A nanobody against a bacterial cold shock domain

The binder covers an exposed β-sheet face of a cold shock domain-containing protein from Gammaproteobacteria. Aromatic side chains lie across the middle of this surface, and charged residues, many of them in loops, line its edges. Nothing here is measured: the structures and the effects on binding all come from computational prediction.

Target sequence: MSERHLGTVKWFNERKGYGFIAQENGDDVFVHYREIRGEGFKTLTEGQRVEFSLTTRDKGPAAEDVAPAD

Starting nanobody: QVQLQESGGGLVQAGGSLRLSCTVSGRTPEYSIRGWFRQAAGKGREFVAAMDIPTGGKYHTDSVKGRFTISKDSAKNTMYLQMNSLKPEDTAVYYCAHIGFSFDEDDVSISINWGQGTQVTVSS

This is the structural model for those sequences.
Amino acid sequence: MSERHLGTVKWFNERKGYGFIAQENGDDVFVHYREIRGEGFKTLTEGQRVEFSLTTRDKGPAAEDVAPAD
Amino acid sequence: QVQLQESGGGLVQAGGSLRLSCTVSGRTPEYSIRGWFRQAAGKGREFVAAMDIPTGGKYHTDSVKGRFTISKDSAKNTMYLQMNSLKPEDTAVYYCAHIGFSFDEDDVSISINWGQGTQVTVSS
């Protein structure tokens, strides 16, 4: 079971389908729209609070299974 | 397989300018994102700017908008970060990065490759 992290969306480009999430302590992490939980046209909004898992590949994590957080 | 080499760092007074260069070598995918991150002492790596390849879309974090500009020279396979109006807060090791994509139906695999980093120090 992957650990869940909390972050805030720095920006997300809906046309290109990617963006970055800021963590309070840790690297800014990359997010691709295919990792956003849900169906249809998946997007994120600047300032949105999210929870996610991290993958460690090639010296840098990317966000996986990104979902809204309250 | 992707290799990145940064250059252009150094010591500069506040208000000054530097241009960082990143040369990309090795086998690269047709679609990728190339960018700049920075790491100040005791902190994580902060996203600074990125460029979408091959379309050329550009993104800059808010703290550098209007001061830093990402660009490329496709003939030399080189990416640049023009840094103007530098502030002491910009002091960090700057890394160029290559974010490659691999797709399998509804999955995406992300690979991130980093350069060795170049020190930028802005004195007051």

Residues are numbered sequentially along each chain, without an antibody numbering scheme. The target's aromatic patch comprises W11, Y18, F20, F30 and H32. Around it lie K10, N13, K16, D27, D28, R34 and a loop running from D58 to P61. The nanobody meets this surface with its framework as well as its three CDR loops. Every mutation is in the nanobody, and each variant is compared with the working design, the best one so far, which at first is the starting sequence.

1. Y59P, in CDR2, is predicted to bind more weakly. The tyrosine rests against the target's W11, N13 and Y18 and hydrogen-bonds to N13. Proline has neither an aromatic ring nor a hydroxyl, and it constrains the backbone as well. Any of these differences could matter, but the variant has no reliable modelled pose in which to tell them apart.

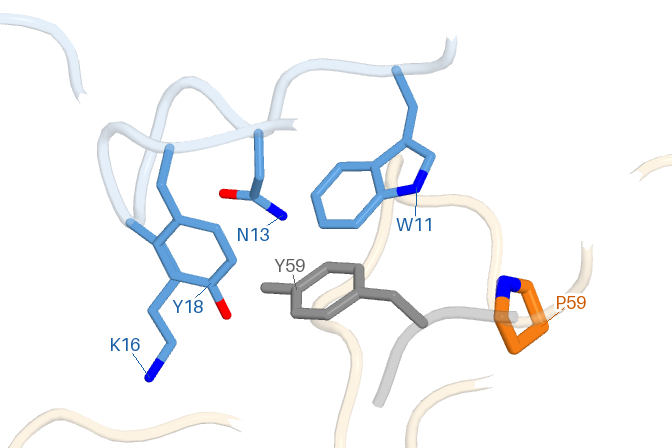
Y59P with target residues W11, N13, K16 and Y18, showing the old side chain in gray, the new one in orange and the target's residues in blue. Throughout, dashed lines are the polar contacts of just the one model drawn; the text counts only contacts that most of the models share.

2. With I110E, in CDR3, computed binding goes down. The isoleucine lies against F30 and A62 of the target, both nonpolar. The glutamate variant cannot be placed with confidence, plausibly because a carboxylate in this spot would give up water without finding a partner for its charge.

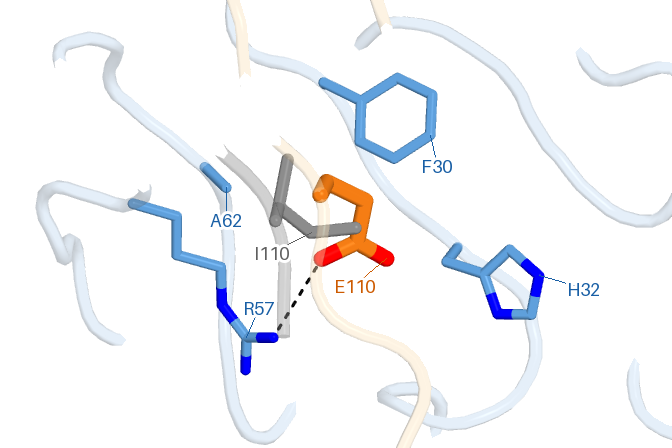
I110E, shown with F30, H32, R57 and A62 of the target.

3. I112K, also in CDR3, is expected to be a weaker binder. The original side chain sits against the target's G60, where the lack of a side chain leaves the backbone exposed. No dependable pose emerges for the lysine variant. A flexible, charged residue is probably a poor cover for that surface, and the target's neighbouring K59 may repel it.

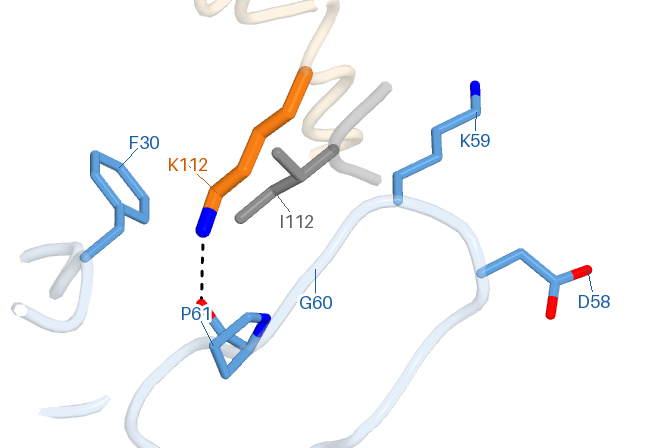
I112K beside the target's F30 and its loop from D58 to P61.

4. In CDR1, I33F is expected to hurt binding. The isoleucine touches the target's Y18 and F30, so another aromatic ring might seem a natural match, yet the prediction does not settle on a binding arrangement. One reading is that phenylalanine is too large or rigid for the space between the nanobody and the target's rings.

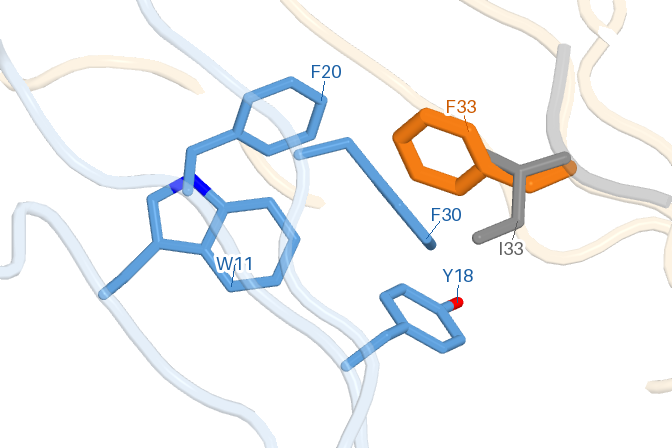
I33F with the target's W11, Y18, F20 and F30.

5. The CDR3 variant I99K is predicted to bind more weakly. I99 lies on the target's F20 and F30, in the middle of the aromatic patch. Lysine can interact favorably with an aromatic face, but here it would probably have to bury its charge to do so. The modelled complex is too uncertain to show where the side chain goes.

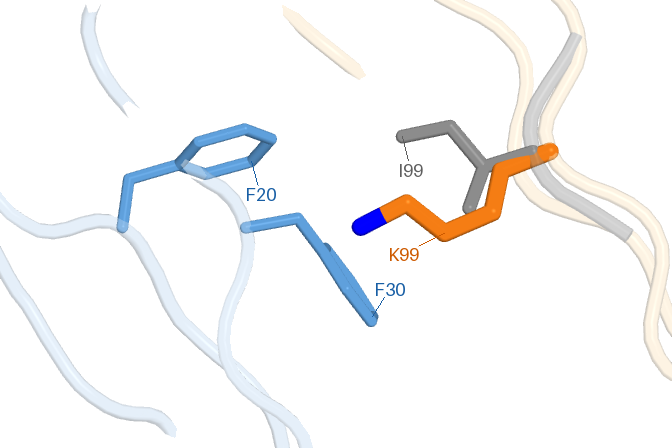
I99K near target residues F20 and F30, with the variant laid onto the earlier design's pose.

6. S111R, in CDR3, leaves computed binding about the same. The serine makes no consistent contact with the target, and the arginine only grazes the target's D58. Opposite charges that meet so loosely, probably surrounded by water, seem to offer little. The starting sequence remains the working design.

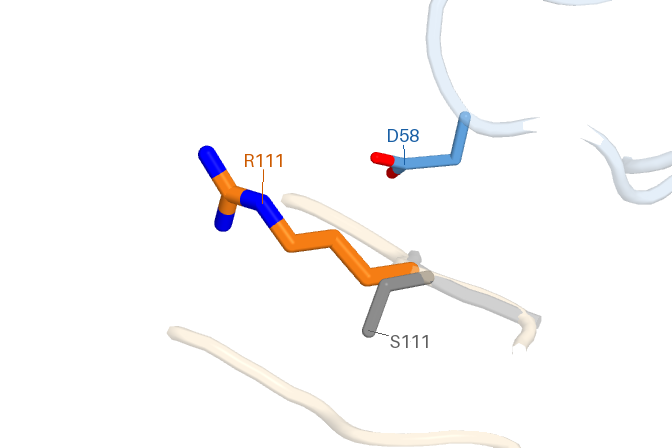
S111R and the target's D58.

7. I112F is predicted to bind more tightly. Where isoleucine reaches only the target's G60, phenylalanine contacts F30, K59, G60 and P61, and its backbone forms a hydrogen bond with the backbone of K59. A broad, flat ring suits the exposed surface of a glycine and proline, and it appears to link that loop to the aromatic patch. The mutation is carried forward into the working design.

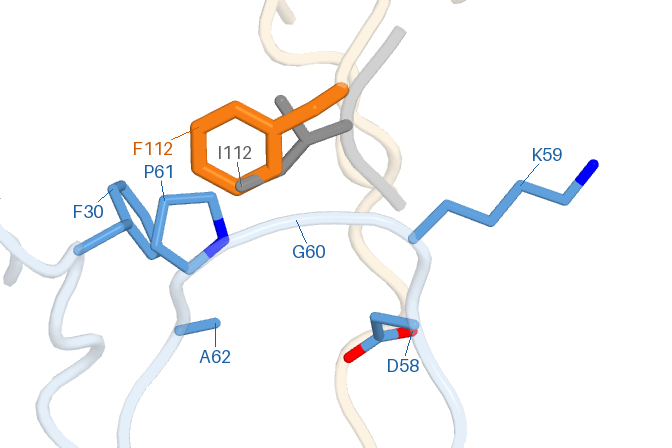
I112F with target residue F30 and the stretch from D58 to A62.

8. I110V makes no appreciable difference to predicted binding. In the working design, I110 touches the target's F30, D58 and A62. Valine keeps F30 and A62 and meets D58 through a backbone hydrogen bond, while the nanobody's F112 stops leaning on the target's K59. Taken with I110E, this suggests that nonpolar character matters more here than exact length. The isoleucine stays.

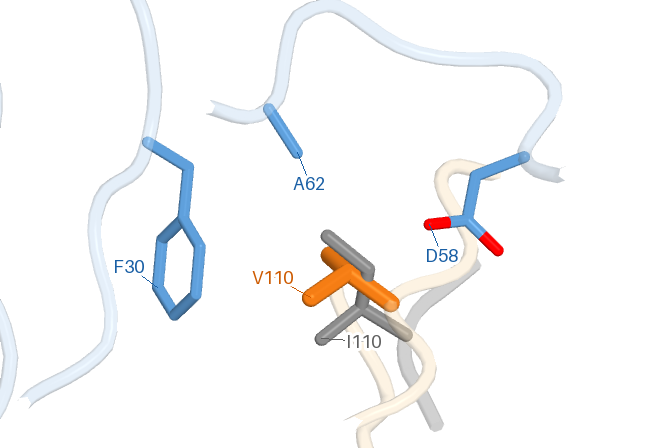
I110V among the target's F30, D58 and A62.

9. Computed binding goes down with I99V. Valine still reaches the target's F30 but loses F20. Elsewhere, the nanobody's E46 loses its salt bridge to the target's K10, T55 its hydrogen bond to the target's K16, and F112 its backbone hydrogen bond to the target's K59. Removing a single carbon, which is tolerated at position 110, may here shift how the whole nanobody sits.

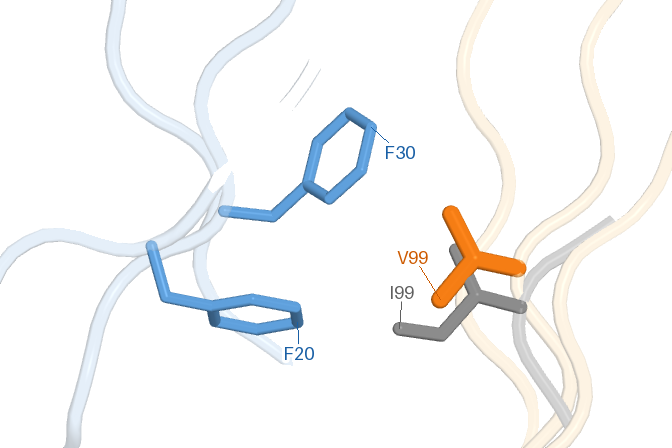
I99V, shown with F20 and F30 of the target.

10. F112E is expected to be a far weaker binder. It removes the ring that spans the target's F30, K59, G60 and P61, and the variant has no trustworthy pose. Glutamate could in principle pair with K59, but charges of both signs have now lowered predicted binding at this position. The likelier need is for broad nonpolar contact.

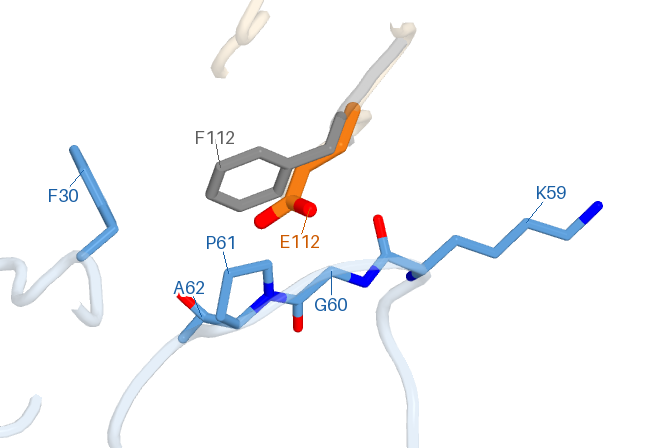
F112E with the target's F30, K59, G60, P61 and A62, the variant laid onto the earlier design's pose.

11. With I99G, computed binding drops sharply. Glycine leaves no side chain to cover the target's F20 and F30, and it makes the base of CDR3 more flexible. The prediction cannot dock this variant convincingly. A hollow at the centre of the interface would be consistent with the milder loss seen for valine.

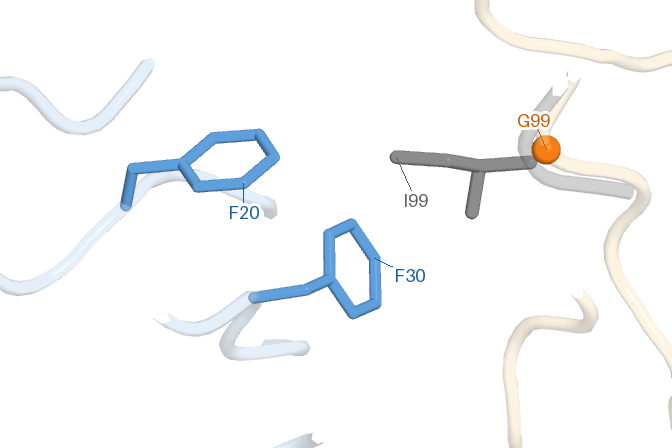
I99G and target residues F20 and F30.

12. I99L is predicted to bind much more weakly. Leucine matches isoleucine in size and is similarly hydrophobic, yet the fit against the target's F20 and F30 gives way to an uncertain pose. Isoleucine and valine branch at the β carbon, whereas leucine branches one atom further out. The four substitutions together suggest that this site needs both the volume of isoleucine and its particular shape.

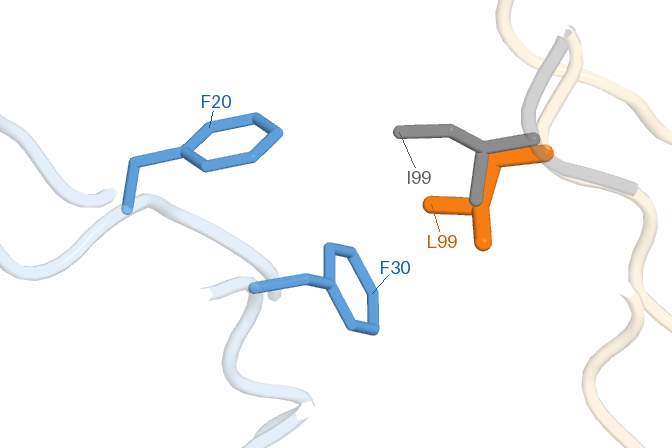
I99L beside the target's F20 and F30.

13. D107W, in CDR3, is expected to hurt binding. The aspartate just brushes the target's R34, while the tryptophan lies against the target's R57 instead. The new contact may not repay the loss of a negative charge near two arginines, or the bulky ring may disturb the loop. The contacts alone do not decide between these.

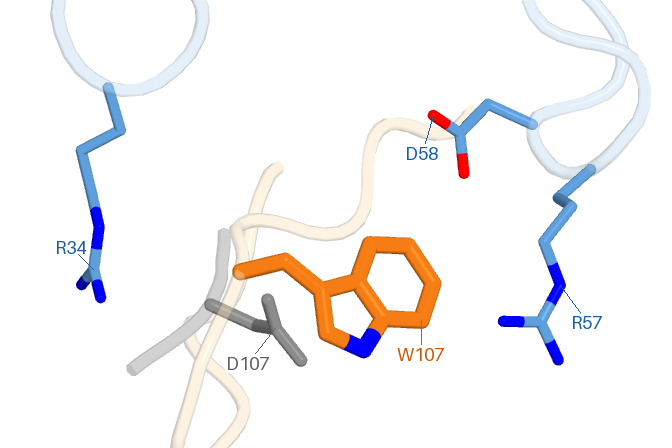
D107W with R34, R57 and D58 of the target.

14. The CDR2 variant T55R is expected to be a weaker binder. Threonine nestles against the target's K16 and hydrogen-bonds to it, whereas arginine hardly reaches that lysine, as one might expect of two positive charges. The nanobody's E105 gains a backbone hydrogen bond to the target's R34, but F112 loses the one to the target's K59. A small hydroxyl-bearing residue seems the better neighbour for K16.

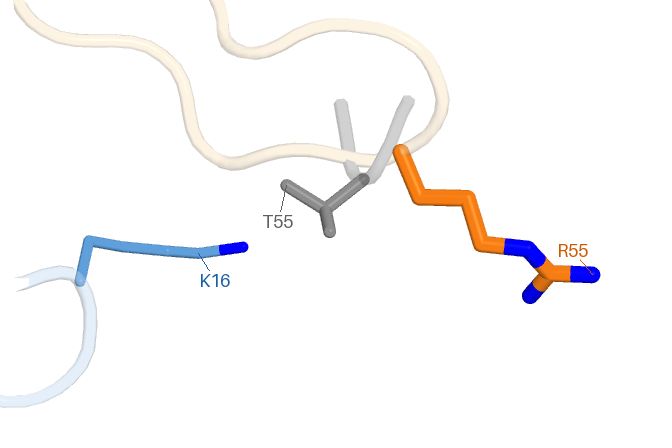
T55R and the target's K16.

15. Computed binding goes up with I33L. Isoleucine contacts the target's Y18 and F30, while leucine keeps Y18 and trades F30 for W11. The nanobody's Y59 also gives up its contact with the target's Y18. The gain therefore seems to come from fit, with leucine's more distant branch reaching the tryptophan without the bulk of phenylalanine. The same swap is predicted to be very costly at position 99, so a conservative mutation has to be judged in its own surroundings. I33L joins I112F in the working design.

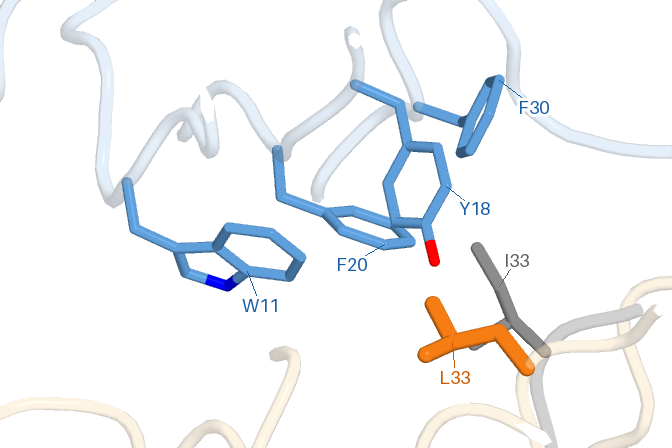
I33L among target residues W11, Y18, F20 and F30.

16. D106I, in CDR3, is predicted to bind more weakly. The backbone hydrogen bond to the target's R34 survives, but the negative charge near that arginine is gone. At the target's loop, the nanobody's F112 loses its backbone hydrogen bond to K59 and W114 loses contact with P61. The nanobody's D52 does gain a salt bridge to the target's K16. The aspartate may help both through its charge and by maintaining the shape of CDR3.

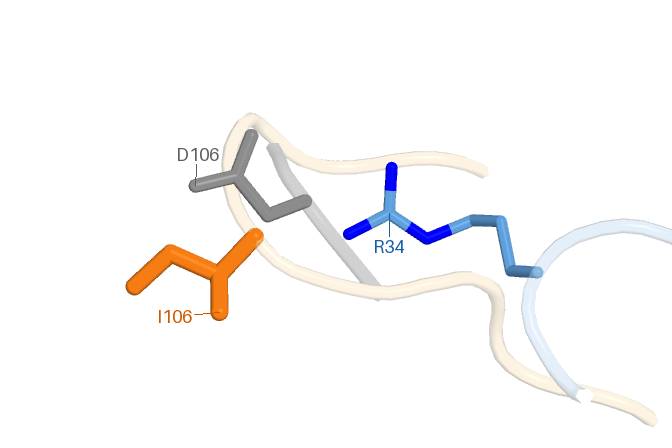
D106I with the target's R34.

17. Y59N is expected to hurt binding. In the working design, the tyrosine touches the target's W11 and N13 and hydrogen-bonds to N13. Asparagine retains only the W11 contact, and a salt bridge gained between the nanobody's D52 and the target's K16 does not appear to compensate. Although asparagine can form hydrogen bonds, it is probably too short to replace tyrosine here. As with proline, the result points to the value of the ring and its hydroxyl.

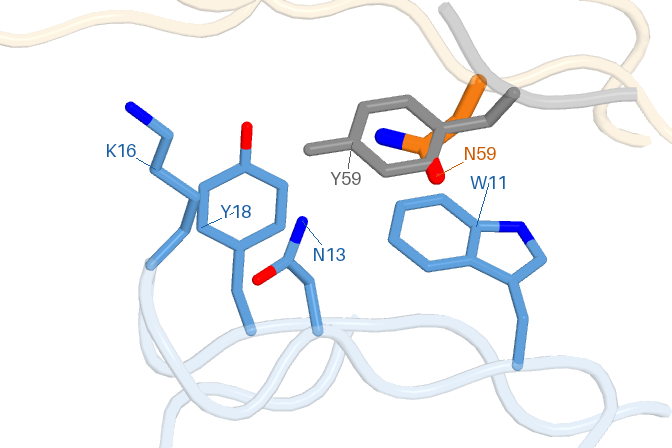
Y59N with W11, N13, K16 and Y18 of the target.

The best design overall carries I33L and I112F. It is predicted to bind far more tightly than the starting nanobody, although confidence in its modelled interface is only moderate.

Final nanobody: QVQLQESGGGLVQAGGSLRLSCTVSGRTPEYSLRGWFRQAAGKGREFVAAMDIPTGGKYHTDSVKGRFTISKDSAKNTMYLQMNSLKPEDTAVYYCAHIGFSFDEDDVSISFNWGQGTQVTVSS

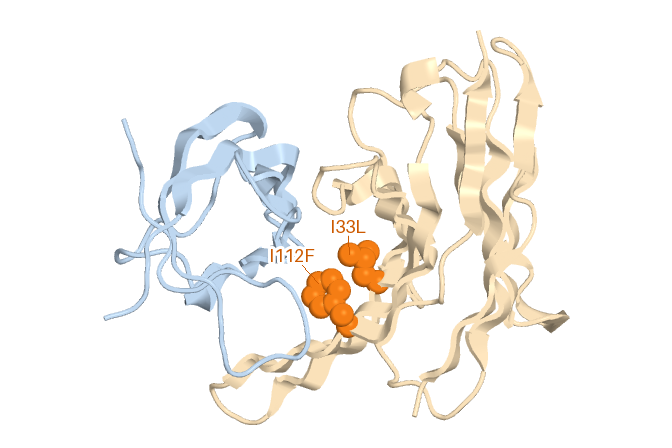
The whole final complex, with the target in pale blue, the binder in pale orange and the side chains that differ from the start as orange spheres.

For this target, the predictions favor closely fitted nonpolar side chains over the aromatic patch. They prefer leucine at nanobody position 33, against the target's W11 and Y18, and isoleucine at 99, against F20. Position 110 accepts isoleucine or valine next to the target's F30. Position 112 does best with phenylalanine, which in the final model extends from the target's F20 and F30 to the loop at K59, G60 and P61. The nanobody's F37, F47 and F101 also cover the patch, and its R45 and E46 form salt bridges with the target's D27 and K10, but no variant tests these positions.

At the edges, the predictions favor keeping the nanobody's Y59 for the target's W11 and N13, T55 for the target's K16, and the aspartates at 106 and 107 near the target's R34. They disfavor the charged residues tried at 99, 110 and 112, a smaller or differently branched side chain at 99, phenylalanine at 33, and arginine facing K16. An added contact at the edge, as at 107 or 111, is not enough by itself: the computed gains come from a better fit to the target's aromatic face and the loop beside it.